The target was the phosphatidylglycerol/phosphatidylinositol transfer protein from Claviceps.

Target sequence: MKFSPFLALALAGVSVAQSINIRKPRQGASLDRGTPIPVTIQALTDGLKLQEVSVVISMAACPGGKCPSVGDNIGMILYAGPFQPQGTGKPQETFNITIPNSFPTGPTMLLATHFLLVGEGGSPRVQITGEIVYVEPDS

Starting nanobody, numbered sequentially rather than by an antibody scheme: EVQLVESGGGLVQPGRSLTLSCAASGSISDTNLVGWYRQAPGKQRELVAAIFGTHINYADSVKGRFTISRDNAKNSIYLQMNSLRPEDTALYYCARVGDPGDLGMYWGQGTQVTVSS

Here is the predicted structure of the unmutated complex.
Amino acid sequence: MKFSPFLALALAGVSVAQSINIRKPRQGASLDRGTPIPVTIQALTDGLKLQEVSVVISMAACPGGKCPSVGDNIGMILYAGPFQPQGTGKPQETFNITIPNSFPTGPTMLLATHFLLVGEGGSPRVQITGEIVYVEPDS
Amino acid sequence: EVQLVESGGGLVQPGRSLTLSCAASGSISDTNLVGWYRQAPGKQRELVAAIFGTHINYADSVKGRFTISRDNAKNSIYLQMNSLRPEDTALYYCARVGDPGDLGMYWGQGTQVTVSS
Repeated sequence: MKFSPFLALALAGVSVAQSINIRKPRQGASLDRGTPIPVTIQALTDGLKLQEVSVVISMAACPGGKCPSVGDNIGMILYAGPFQPQGTGKPQETFNITIPNSFPTGPTMLLATHFLLVGEGGSPRVQITGEIVYVEPDS
Repeated sequence: EVQLVESGGGLVQPGRSLTLSCAASGSISDTNLVGWYRQAPGKQRELVAAIFGTHINYADSVKGRFTISRDNAKNSIYLQMNSLRPEDTALYYCARVGDPGDLGMYWGQGTQVTVSS
């Protein structure tokens, strides 16, 4: 069976829209270890039916300012469980997480892994988003 | 997508100074993690200096001699290299992490610094 050049181009051009955004903390935020930190995850509308399943909030250190590739290792899990965003127009949920005192200081990827079902058939999707924060030394 | 272009490399004598510049095609801000890395022949690419907000990290081998800075208005990152030594000879790369939602590391093509008498 021969593949059509048109079919190959169509597959190469397809991308999946981001399903969540980390609203707080913002990129560049300084975070202390050992204290509760609010993390707010906003659900993004894709215009199709979707069902929320769960979110994982995790952190991976960036040693020497070199961050590992997203998806290789999501690092240390700080929350794993249901995601039930609430609110008018910008549905979101806030989680309280605590960074262990054993976690390395310095630049760190704050990651959110989103599990959801999309469309009438409930097609499963997983997406990872994140931003860079700074884990402060003990104060 | 951010593209990075380094300049300012060259051949210099030991003890002299150079300033490397890195121009970014997109906006950079204090919320972006940016840095300079280097690779000598036969060696792994290593950190030279990184800046993130008010936090600066230097490799031990360059502390007190090199200074990283950022000019957000010019979308540029600089490395002032003083008291250059032959062991500083390397290809110097500028790098940054993307904006929120895009955690890719973006690298320039590098600028050669050669320190020899």

All structures and effects described here were computed, not measured by experiment.

The first step combined the binder mutations Asn32His in CDR1, Phe52Leu and His55Val in CDR2, and Asp99Ile in CDR3, and was predicted to impair binding severely. In the parent, Phe52 lay against target Gly28, Pro107 and the Ile132–Tyr134 strand, while His55 met target Tyr134 and Glu136. Asn32 and Asp99 only grazed target Gln27. The variant could not be placed reliably, perhaps because both CDR2 rings were lost, although no mutation was isolated.

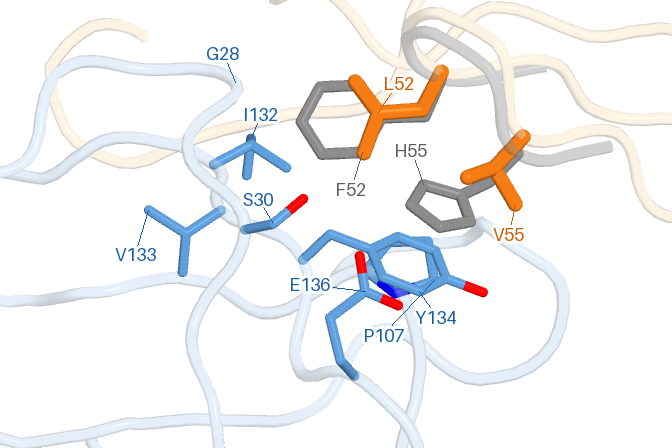
Phe52Leu and His55Val overlaid on the parent's pose, with old side chains gray, new ones orange, and target residues, including Tyr134 and Glu136, blue. These views use one predicted model apiece and draw its polar contacts as dashes; the discussion ignores those that don't recur across predictions.

His55Met alone was also computed to be highly unfavorable. The histidine had rested on target Tyr134 and hydrogen-bonded to target Glu136, and no dependable complex emerged without it. Methionine offers neither a ring nor a side-chain hydrogen-bond donor, so either feature may have mattered.

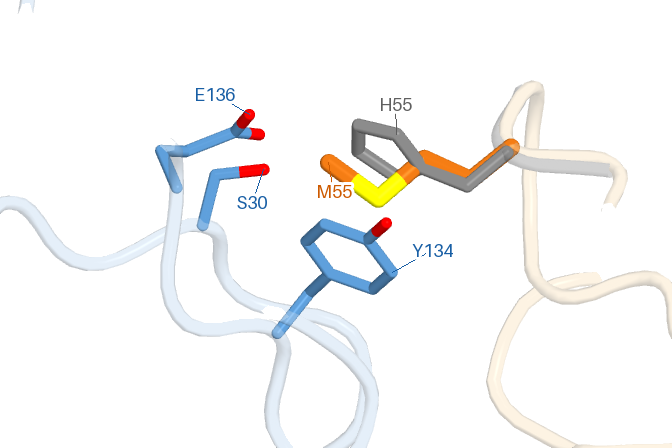
His55Met overlaid on the parent's pose, near target Ser30, Tyr134 and Glu136.

Asn57Asp in CDR2, with Gly98Arg, Gly101Gln and Leu103Glu in CDR3, gave a large predicted loss. Binder Gly101 had formed a backbone-to-backbone hydrogen bond with target Gly130, and Leu103 had covered a patch including target Val70, Met109 and Ile132. The variant's binding mode was uncertain. A carboxylate would plausibly suit that nonpolar patch poorly, but the other mutations could have contributed.

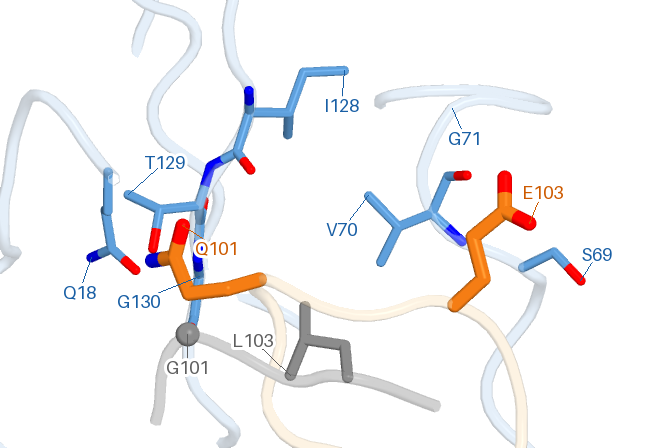
Leu103Glu and Gly101Gln overlaid on the parent's pose, near target Val70 and Ile128–Gly130.

Leu33Phe in CDR1 was predicted to weaken binding greatly. Leucine had fitted against target Gly65 and Pro107, whereas the variant had no reliable placement. Both side chains are hydrophobic, and the contacts did not explain the loss.

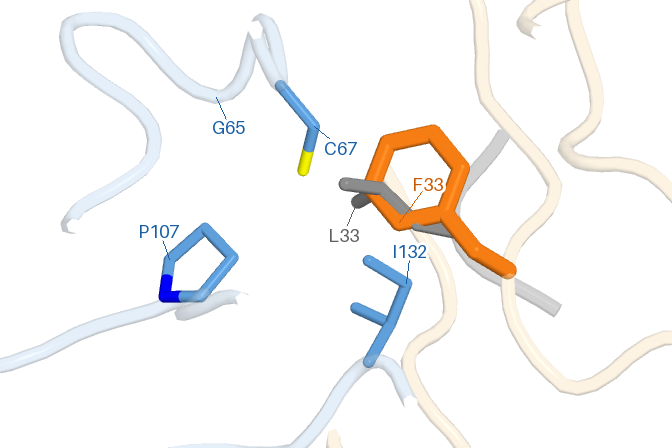
Leu33Phe beside target Gly65, Cys67, Pro107 and Ile132.

At the same position, Leu33Arg was expected to hurt badly. No convincing complex was obtained, possibly because the surface around target Gly65 and Pro107 offered little to compensate a buried charge.

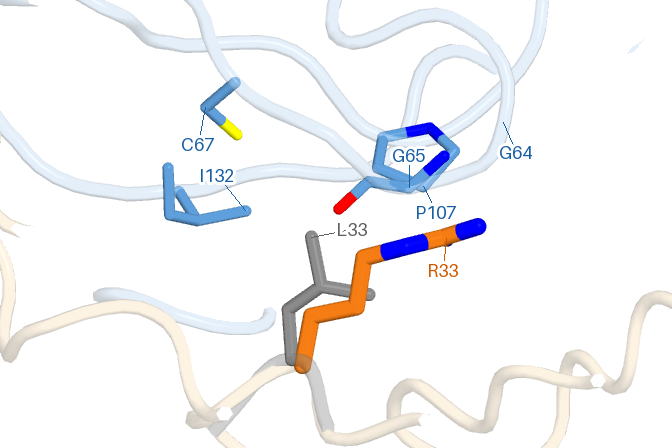
Leu33Arg overlaid on the parent's pose, near target Gly65, Pro107 and Ile132.

Gly98Ile in CDR3 was computed to be strongly unfavorable. The glycine had only brushed target Gln27, yet replacing it left the binder's orientation unresolved. The loop may have needed glycine's small size or backbone freedom.

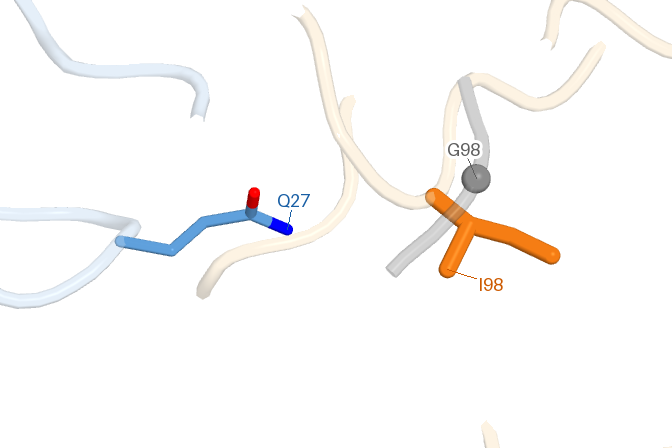
Gly98Ile overlaid on the parent's pose, near target Gln27.

The next step joined Thr31Ser in CDR1, Thr54Ser and Asn57Asp in CDR2, and Gly104His in CDR3. It was predicted to improve binding, and this variant replaced the starting design as the parent. Like threonine, Ser31 touched target Gln27 and hydrogen-bonded to it through the backbone. The other three positions made no persistent target contact before or after, so the gain could not be traced to a contact or a single mutation.

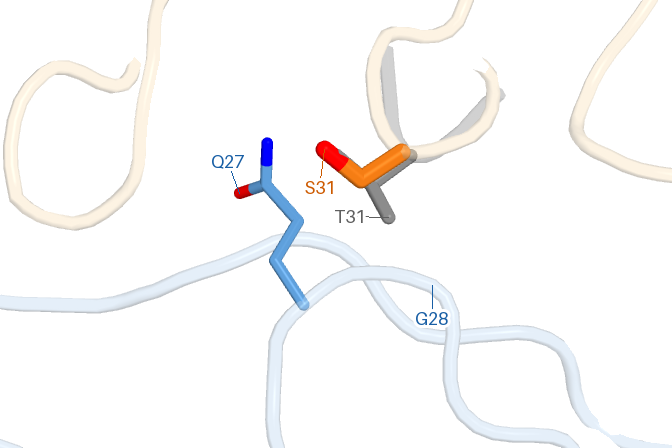
Thr31Ser beside target Gln27 and Gly28.

On this parent, Phe52His in CDR2 was predicted to impair binding sharply. Phenylalanine had bridged target Gly28 and the Ile132–Tyr134 strand, and the variant could not be positioned with confidence. Histidine retains a ring but is smaller and more polar, suggesting that this surface preferred a large hydrophobic group.

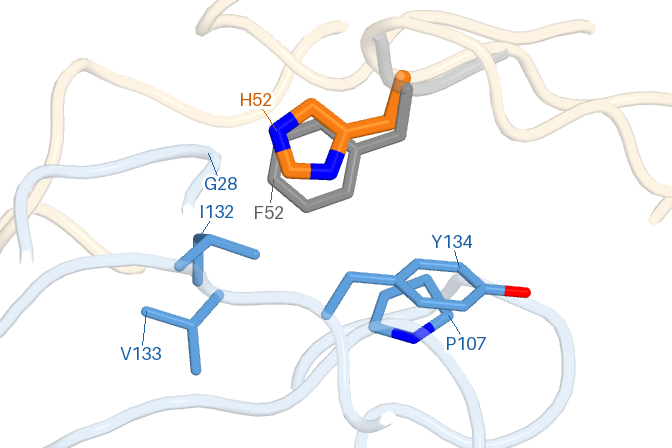
Phe52His overlaid on the parent's pose, near target Gly28, Pro107 and Ile132–Tyr134.

The CDR3 mutations Asp99Lys, Gly101Met, Asp102Glu and Leu103Ile together produced a predicted loss. Lys99 gained a salt bridge to target Glu131, Met101 reached target Val70 and Ile128, and binder Pro100 shifted from target Gln27 to Met109, Leu111 and Gly130. However, the backbone hydrogen bond to target Gly130 disappeared, and Ile103 kept none of leucine's steady contacts. The new interactions apparently did not repay the loss of the original loop arrangement.

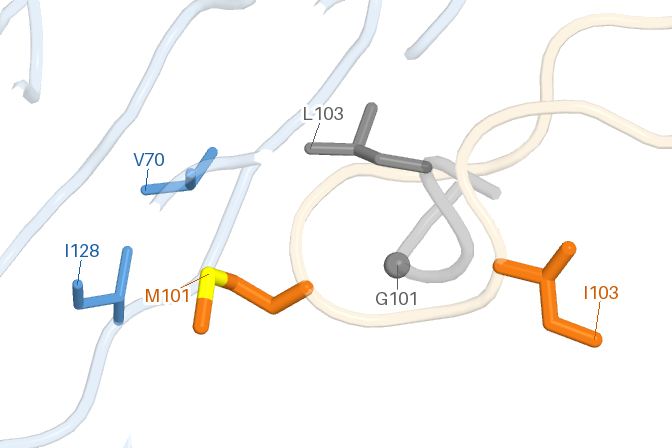
Leu103Ile and Gly101Met near target Val70 and Ile128, with the parent overlaid on the new pose.

Asn32Tyr in CDR1 was predicted to strengthen binding greatly and was carried into the parent. Tyrosine, like asparagine, made only glancing contact with target Gln27. Elsewhere, binder Tyr37 gained packing against target Gly65, and binder Leu103 exchanged target Met109 for Leu111, while Ser31 and Leu33 lost packing against target Gln27 and Gly65, respectively. The ring may have altered how the loops were seated, but its own target contacts did not account for the gain.

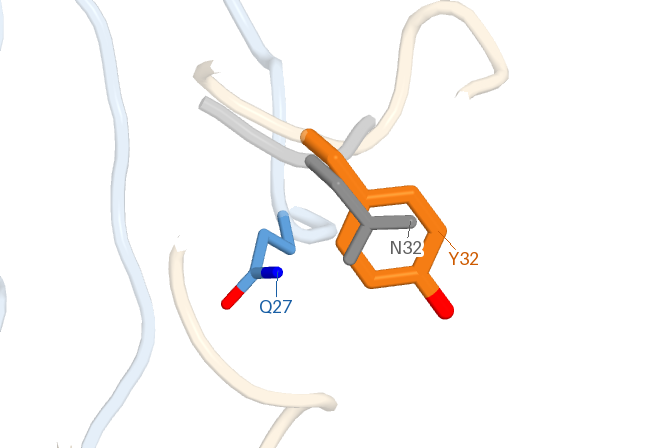
Asn32Tyr beside target Gln27.

Pro100Ser in CDR3 was computed to be roughly neutral and was not retained. Proline's packing against target Gln27 gave way to a hydrogen bond from serine to target Glu131, seemingly an even exchange.

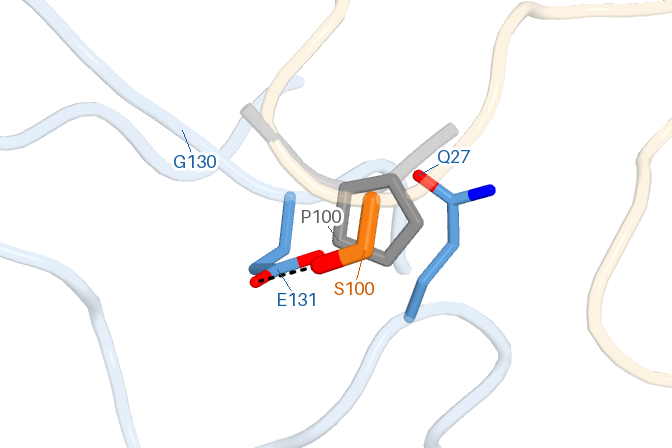
Pro100Ser beside target Gln27, Gly130 and Glu131.

Ser31Asp and Leu33Tyr in CDR1, with Asp99Ser and Pro100Ser in CDR3, left predicted binding essentially unchanged, and the parent was kept. Asp31 preserved the backbone bond to target Gln27, Tyr33 contacted target Gly65 and Pro107, and Ser100 again bonded to target Glu131. Binder His55 and Asp57 added hydrogen bonds to target Ser30 and Tyr134, respectively, while Phe52 lost target Pro107. An aromatic residue could therefore occupy position 33 despite the earlier phenylalanine result, perhaps owing to the hydroxyl or the changed sequence around it.

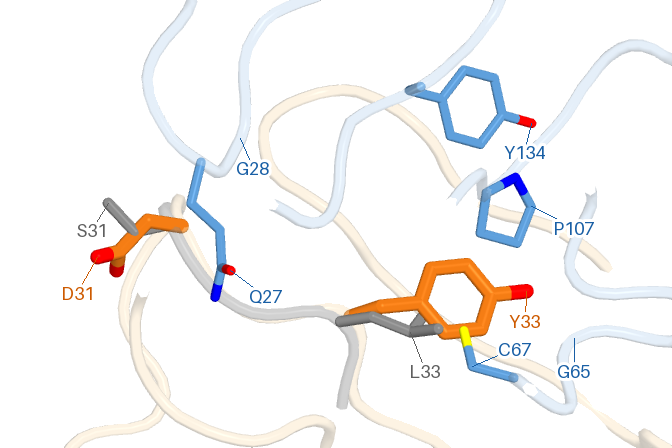
Leu33Tyr and Ser31Asp beside target Gln27, Gly65 and Pro107.

Met105Asp in CDR3 was expected to hurt severely. Methionine had lain along target Lys66 and Cys67, whereas aspartate made no lasting contact, even with the lysine. Binder Tyr37, Val97 and Gly98 also lost contacts with target Lys66, Ile132 and Gln27, respectively, although others appeared elsewhere. This site seemed to reward nonpolar packing over an opposite charge.

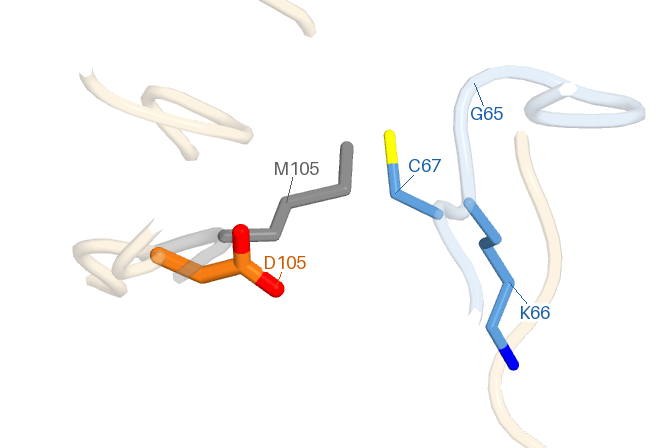
Met105Asp beside target Gly65, Lys66 and Cys67.

Ser31Ile in CDR1, with Val97Leu, Pro100Ser and Met105Gln in CDR3, was predicted to weaken binding. Ile31 kept the backbone bond to target Gln27, and Leu97 touched that residue as well as target Ile132. Gln105 replaced methionine's packing with hydrogen bonds to the backbone of target Gly65 and Cys67. Losing methionine was a plausible cause given the aspartate result, but this step did not isolate it.

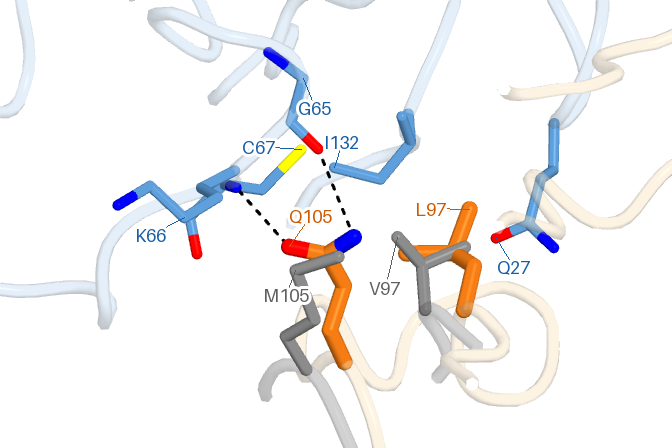
Met105Gln and Val97Leu beside target Gln27, Gly65–Cys67 and Ile132.

Combining Ser31Tyr, Phe52Leu, Gly98Thr and Pro100Tyr across the three CDRs gave a large predicted loss. In the parent, Ser31, Gly98 and Pro100 had all engaged target Gln27, while Phe52 covered target Gly28, Pro107 and Ile132–Tyr134. The variant yielded no trustworthy complex. Positions 52 and 98 were likely contributors, since other single mutations at each had been highly unfavorable.

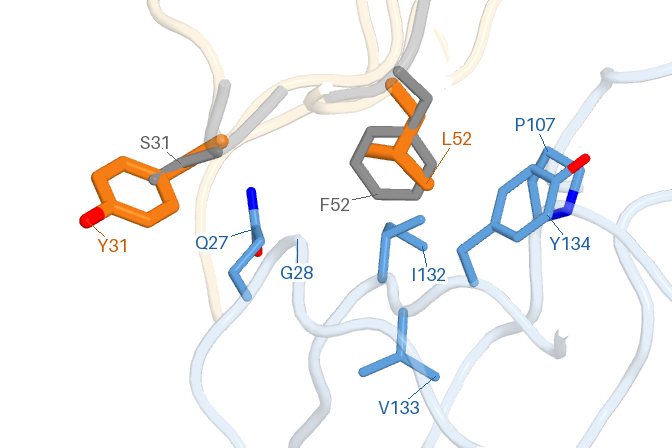
Phe52Leu and Ser31Tyr overlaid on the parent's pose, near target Gln27, Pro107 and Ile132–Tyr134.

The best design carried Thr31Ser, Asn32Tyr, Thr54Ser, Asn57Asp and Gly104His, and showed a large predicted gain over the start.

Final sequence: EVQLVESGGGLVQPGRSLTLSCAASGSISDSYLVGWYRQAPGKQRELVAAIFGSHIDYADSVKGRFTISRDNAKNSIYLQMNSLRPEDTALYYCARVGDPGDLHMYWGQGTQVTVSS

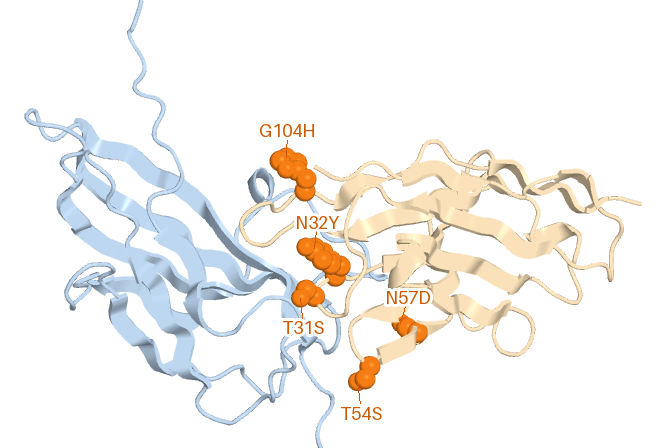
The final complex, with the target pale blue, the binder pale orange, and side chains that differ from the start as orange spheres.

Overall, the predictions favored a binder with a hydrophobic ring at Phe52 against the target's Ile132–Tyr134 strand, and a hydrogen-bonding ring at His55 beside target Tyr134 and Glu136. In CDR3, they favored glycine at 98 and a long nonpolar side chain at 105 along target Lys66 and Cys67. Combined mutations also supported keeping Gly101 paired with target Gly130 and Leu103 against the patch around target Val70. Binder framework residues Tyr37, Arg45, Leu47 and Trp107 held the target's Gly64–Lys66 loop but were never varied.

Tyrosine at binder position 32 gave the clearest predicted gain despite minimal target contact, and position 100 accepted proline or serine. The predictions disfavored histidine at 52, methionine at 55, isoleucine at 98, aspartate at 105 and, in the starting design, phenylalanine or arginine in place of Leu33. New hydrogen bonds or salt bridges brought no predicted gain in variants that gave up existing packing.